The target is a CHAD domain-containing protein from an unclassified Nitrospirota bacterium, possibly just one domain of it.

Target sequence: MAENVVRGKSLAAVASDIADGFVYLNPLVIKDFPTDIYKDLHNQMRKLQTAIRTDKFPSHDQTAIRNRNMRLQRLHQAIVVLQNSARVKKIIL

The binder is a nanobody, numbered sequentially along its chain.

Starting sequence: QVQLQESGGGLVQAGGSLRLSCAASGRISSNYFVGWFRQAPGKEREFVATIFWSDGKTYYTDSVKGRFTISRDNAKNTVYLQMNSLKPDDTAVYYCAAFSLVKNVRNPGEKLRYWGQGTQVTVSS

In silico complex, binder last:
Amino acid sequence: MAENVVRGKSLAAVASDIADGFVYLNPLVIKDFPTDIYKDLHNQMRKLQTAIRTDKFPSHDQTAIRNRNMRLQRLHQAIVVLQNSARVKKIIL
Amino acid sequence: QVQLQESGGGLVQAGGSLRLSCAASGRISSNYFVGWFRQAPGKEREFVATIFWSDGKTYYTDSVKGRFTISRDNAKNTVYLQMNSLKPDDTAVYYCAAFSLVKNVRNPGEKLRYWGQGTQVTVSS
Repeated sequence: MAENVVRGKSLAAVASDIADGFVYLNPLVIKDFPTDIYKDLHNQMRKLQTAIRTDKFPSHDQTAIRNRNMRLQRLHQAIVVLQNSARVKKIIL
Repeated sequence: QVQLQESGGGLVQAGGSLRLSCAASGRISSNYFVGWFRQAPGKEREFVATIFWSDGKTYYTDSVKGRFTISRDNAKNTVYLQMNSLKPDDTAVYYCAAFSLVKNVRNPGEKLRYWGQGTQVTVSS
């Protein structure tokens, strides 16, 4: 198959790892990054929030509801970190 | 642990080309960017180009777009910066760097930035 490309982990996958609580943004490293990386990461985190919000609500499953809410919260906290760093650098997200 | 070794710097006339290499020893995690910063005398170190290790996506500062190309050789654990149409303003010490946007919750002592020793690029008019 000509299109059988094995793709590595992406910034979308980084956003997913943030939501799942495996990793967190490091503002000391982020400040060295160019505008395009800020925008790409911000976009991926926002896209994931939207996907979580529009996914079927897991009624009757309290563990799934708590997980959904924690994923949204972790993404929000990461977005705030990124926005604060972007403001200092005068990057418009 | 990652160690970075640059090579390929030198003196070149304006309009010329150079290719920088950065050999990484040790394992580069999928969540790392590997790339190049530069520092001219009396100036702050500035971002030049980077490649996201896992998916190969590239990023460039505006002043080098169209002139510089970053690439990698997975088998050699090496990153290259092909610098074409060089200008005197490109004169700087070029540093290879490996860095991660994120820290692993289960490894708070993880080092998130590695720097090479730098290689001098001098572009004469």

The site spans a loop around target K9 and S10, a strand from Y24 to N26, and a largely helical stretch with hydrophobic V29, F33 and I37 beside acidic D32, D36 and D40. All structures and effects on binding here are computational predictions, not laboratory measurements. Each step mutates the template, meaning the best design so far.

## Step 1: Y32Q + S54G + R113T

Y32Q + S54G + R113T brings a predicted gain of affinity. In CDR2, S54 only grazed target S10, whereas G54 forms a backbone hydrogen bond with target K9. In CDR3, T113 gives up arginine's salt bridge to target D32 and most of its packing on V29, but removes a positive charge near K31. CDR1 position 32 has no steady contact either way, and binder F52 picks up target V14. The credit cannot be divided here, and all three mutations enter the template.

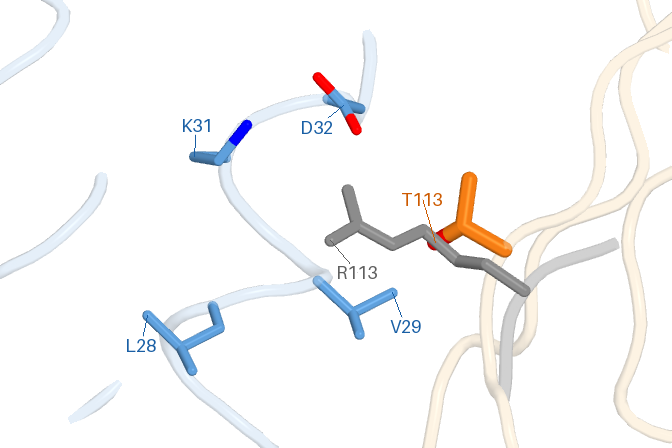
R113T beside target V29, K31 and D32, with the old side chain gray, the new one orange and target residues blue. In every panel, a dashed line is a polar contact in that particular model; the text counts only contacts that most of the models share.

## Step 2: Y59N

Y59N is evaluated for binding, and the computed call is strongly unfavorable. The CDR2 tyrosine packs on target D36 and I37 and hydrogen-bonds to D40, while asparagine keeps only I37. It is polar but probably too short to cover the helix and reach the carboxylate. Y59 stays.

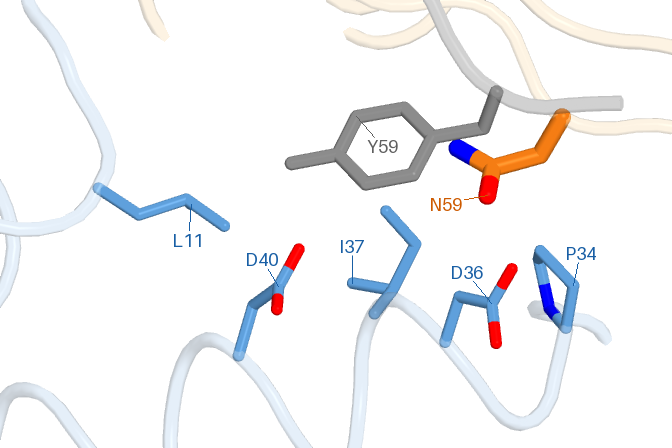
Y59N near target D36, I37 and D40.

## Step 3: G54Q

The G54Q variant is predicted to bind less tightly than the template. Glutamine loses the backbone bond to target K9 and merely brushes A13, although binder K57 and Y59 gain contacts with target S10. A side chain may fit poorly in this part of CDR2, and glycine is kept.

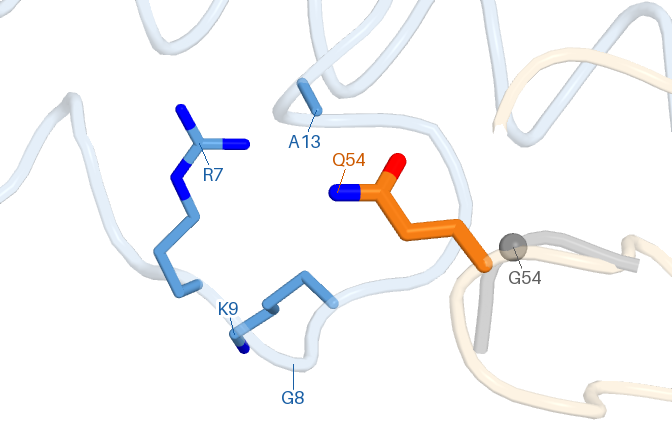
G54Q near target K9 and A13.

## Step 4: K103W

Flag on K103W: no real change in predicted affinity. Both CDR3 residues pack on target Y24 and bond to its backbone. Tryptophan also covers target L25, N26 and P27, but the G54 bond to K9 and the V105 contact with V23 disappear. These changes may offset each other, and K103 remains.

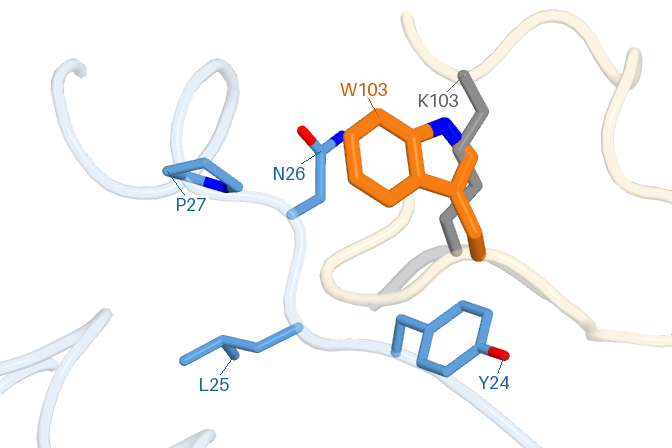
K103W along target Y24, L25, N26 and P27.

## Step 5: V102M

For V102M, the modelled verdict is detrimental. This CDR3 valine sits against target V14, I18, V23 and Y24, and methionine keeps them all while adding L25. The contacts do not explain the loss, though a compact, branched side chain may suit this strand pairing better than a flexible one. V102 stays.

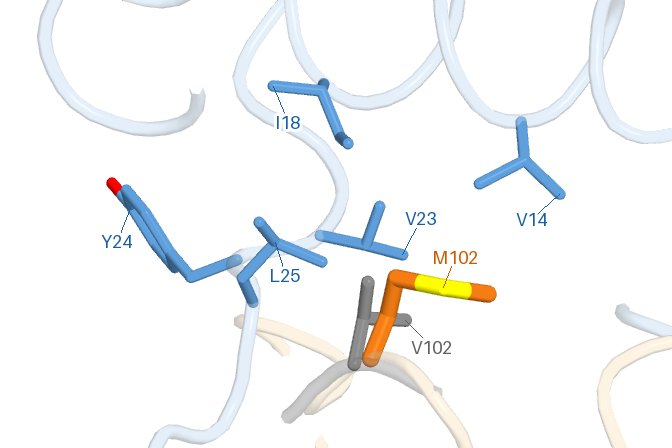
V102M among target V14, I18, V23, Y24 and L25.

## Step 6: V105P

V105P is expected to make the binder superior to the template. Valine packed on target F22, V23 and Y24 and bonded to the F22 backbone. Proline, which has no amide hydrogen to donate, keeps only Y24. Binder K103 and L112 also lose packing on target Y24 and N26, respectively. With contacts dwindling, the benefit may come from proline stiffening CDR3 in a suitable shape. P105 joins the template.

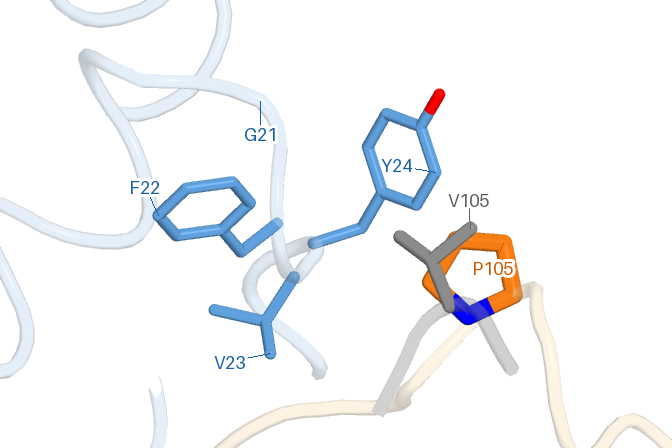
V105P beside target F22, V23 and Y24.

## Step 7: Y59R + N104I + P105Y

Y59R + N104I + P105Y brings a large predicted loss of affinity. R59 still packs on target D36 and I37 and makes a salt bridge to D40. I104 reaches target V5, where asparagine only skimmed F22 and V23. Y105 spreads over target G21 to Y24 and restores the F22 backbone bond. Against this, binder K65 loses its salt bridge to target D36, and F52 loses V14. No single mutation can be blamed, and none is kept.

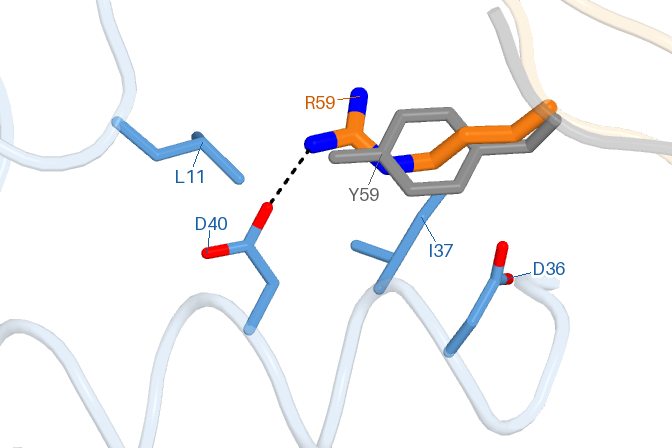
Y59R near target D36, I37 and D40.

## Step 8: N104P

On N104P, the computed call is unfavorable. Like asparagine, proline makes only glancing contact with the target around F22 and V23. Binder L101, V102 and L112 actually gain packing, so contacts do not account for the result. A second consecutive proline may constrain CDR3 too much, and N104 stays.

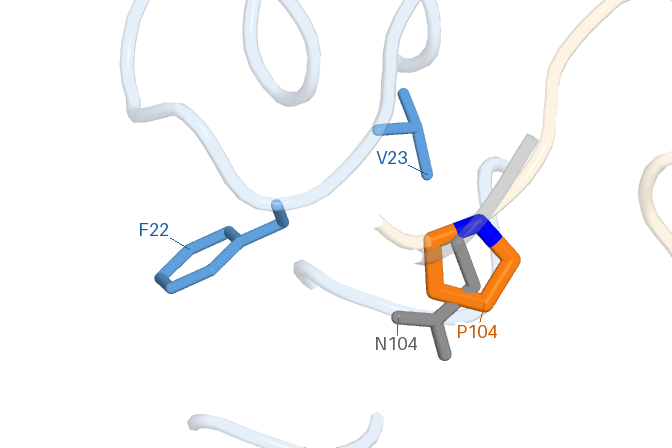
N104P near target F22 and V23.

## Step 9: G54N

The G54N variant is predicted to bind far less tightly than the template. Glycine now only brushes target G8 and K9, and asparagine lightly touches R7 and S10. Such faint contacts hardly explain the drop, which may instead reflect a need for glycine's small size or backbone freedom. G54 is retained.

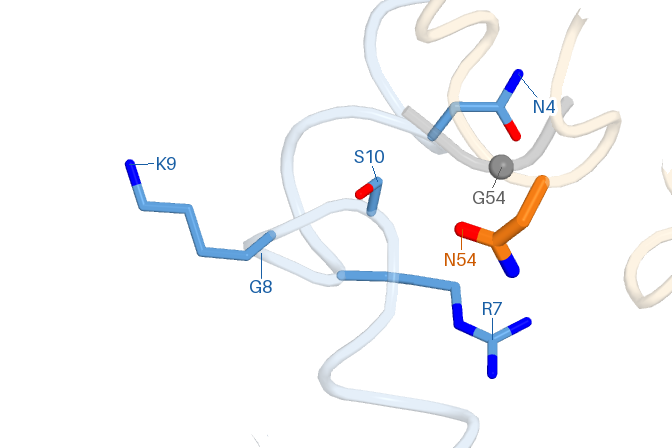
G54N beside the target loop from R7 to S10.

## Step 10: F99Y + V102G

Flag on F99Y + V102G: a large predicted affinity loss. In the template's CDR3, F99 packs on target V29 and F33, and V102 on I18, V23 and Y24. The variant cannot be placed reliably on the target, so its contacts are unknown. A hydroxyl in a hydrophobic patch or the removal of valine's side chain could be responsible. Both mutations are dropped.

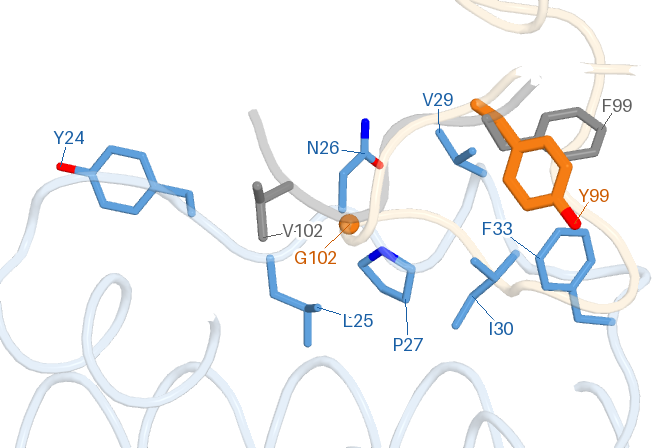
F99Y + V102G laid onto the template's pose, near target Y24, V29 and F33.

## Step 11: G54S

For G54S, the modelled verdict is detrimental, even though serine hydrogen-bonds to target S10 where glycine only grazed G8 and K9. This reversal isolates one mutation from step 1 and supports glycine's value in the present template. Glutamine, asparagine and serine all fall short, suggesting that having no side chain matters more than any one bond. G54 stays.

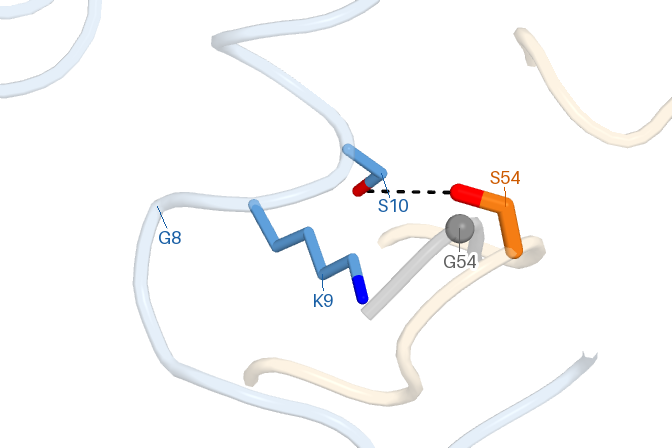
G54S beside target G8, K9 and S10.

## Step 12: F52S

F52S is expected to leave the binder far inferior to the template. The CDR2 phenylalanine lies on target S10, L11 and V14, while serine holds no lasting contact. CDR3 gains some packing and loses some, apparently without replacing the ring's hydrophobic cover. F52 is kept.

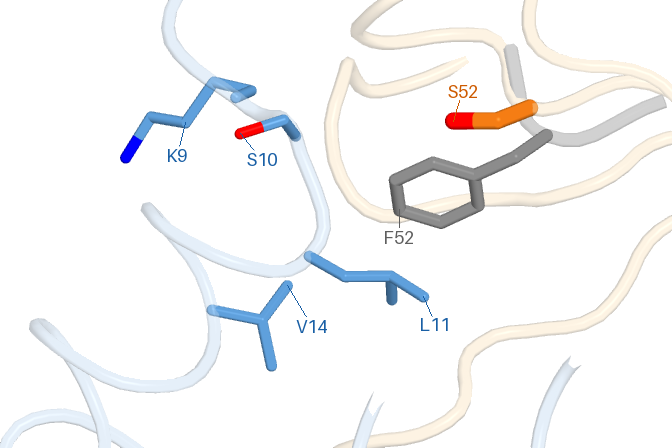
F52S facing target S10, L11 and V14.

## Step 13: P105L

P105L brings a predicted loss of affinity. Leucine packs on target Y24 just as proline does, so contacts do not separate them. Proline has now outranked both valine and leucine, which fits a role in shaping the loop. P105 remains.

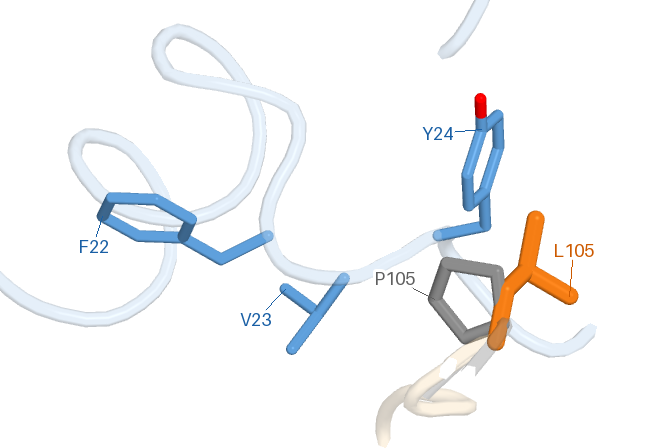
P105L beside target Y24.

## Step 14: L101D

On L101D, the computed call is strongly unfavorable. In CDR3, L101 nestles among target L25, I30 and L41 and bonds to the N26 backbone. With aspartate, no trustworthy binding arrangement emerges. Burying a charge in this hydrophobic pocket is probably too costly, and the mutation is discarded.

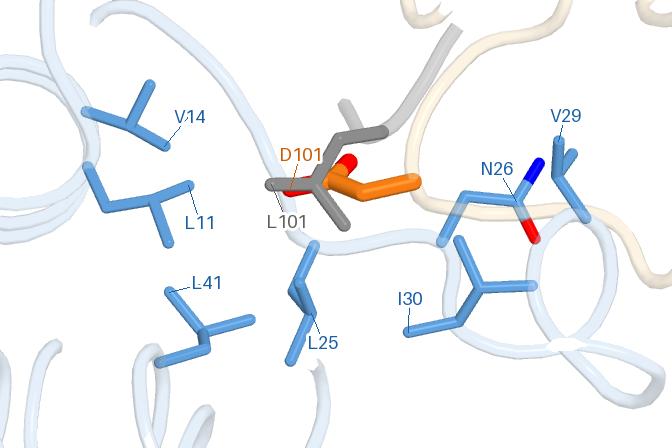
L101D laid onto the template's pose, among target L25, N26, I30 and L41.

## Step 15: N31D + S100P

The N31D + S100P variant is predicted to bind less tightly than the template. In CDR1, D31 just reaches target K9, where asparagine had no steady contact. In CDR3, P100 packs on target V29, which serine only grazed. Binder L101 and K103 gain packing, but L101 loses its backbone bond to target N26. Proline may distort the neighboring strand pairing, though its effect is not isolated. Neither mutation is kept.

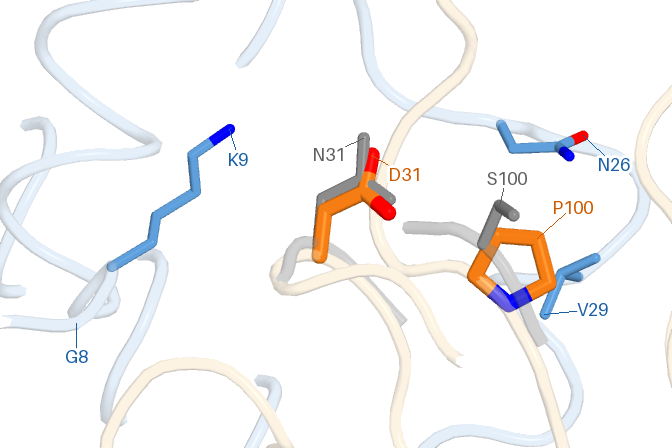
N31D + S100P near target K9, N26 and V29.

## Step 16: F99L + L101I

Flag on F99L + L101I: a predicted affinity gain. L99 preserves phenylalanine's packing on target V29 and F33. I101 keeps the N26 backbone bond and the I30 contact, trading L25 and L41 for target F33. Binder V102 gains target L25 and L112 gains N26, while F52 loses V14. The two hydrophobic side chains may fit this patch better as a pair, and both enter the template.

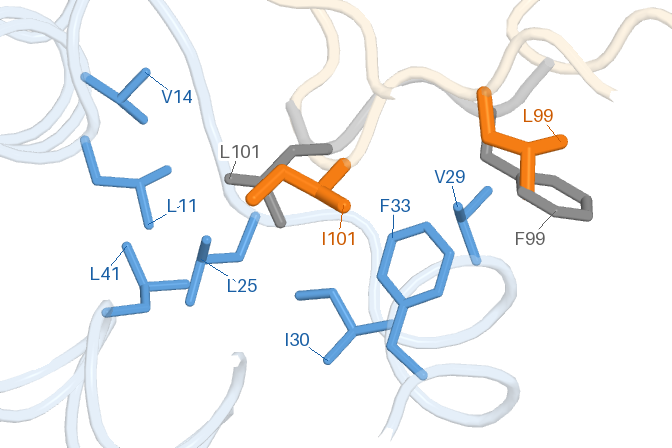
F99L + L101I against target L25, V29, I30 and F33.

## Step 17: L112F

For L112F, the modelled verdict is inconsequential. The CDR3 leucine packs on target N26, while phenylalanine only skims N26 and V29. Binder K103 picks up target N26, and L99 loses V29. The larger ring seems merely to redistribute contacts, so L112 stays.

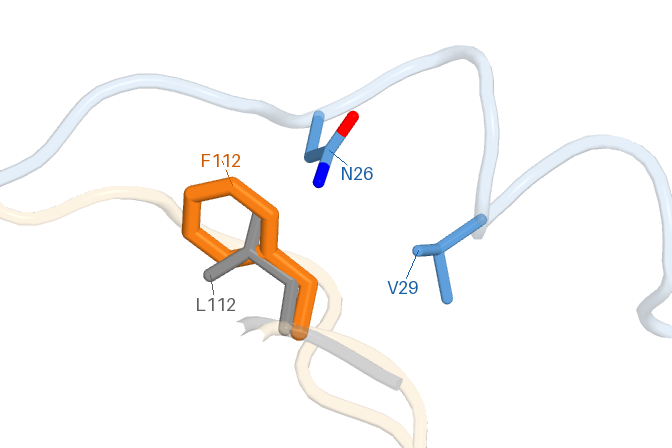
L112F near target N26 and V29.

## The final design

The best design comes from step 16 and carries Y32Q + S54G + F99L + L101I + V105P + R113T. It is predicted to bind far better than the start, with a confidently modelled interface.

Final sequence: QVQLQESGGGLVQAGGSLRLSCAASGRISSNQFVGWFRQAPGKEREFVATIFWGDGKTYYTDSVKGRFTISRDNAKNTVYLQMNSLKPDDTAVYYCAALSIVKNPRNPGEKLTYWGQGTQVTVSS

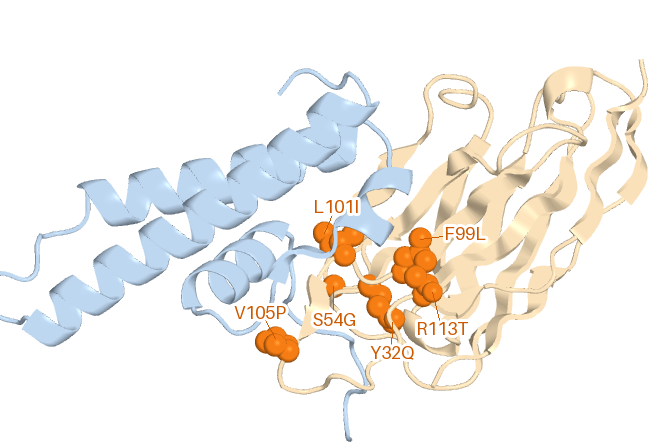
The final complex, with the target pale blue, the binder pale orange and side chains that differ from the start as orange spheres.

## What this target wants

The predictions favor a CDR3 that pairs with the target strand, through backbone bonds from binder 101 to target N26 and from 103 to Y24. Hydrophobic side chains around it cover target V23, L25, V29, I30 and F33, with L99, I101 and V102 the best combination tried. Proline is preferred at binder 105, while the larger aromatics tried at 103 and 112 add no predicted benefit.

In CDR2, the predictions favor the F52 ring over target S10 and L11, glycine at 54, and Y59 lying across the helix and bonding to target D40. Binder K57 and K65 supply salt bridges to target D40 and D36, and binder F33, F37 and F47 pack around target F33, although none of these is varied.

The predictions disfavor a negative charge at binder 101, small polar replacements at 52 or 59, the side chains tried at 54, methionine at 102 and proline at 104. Extra contacts alone are a poor guide here, as several variants gain them and still lose predicted affinity.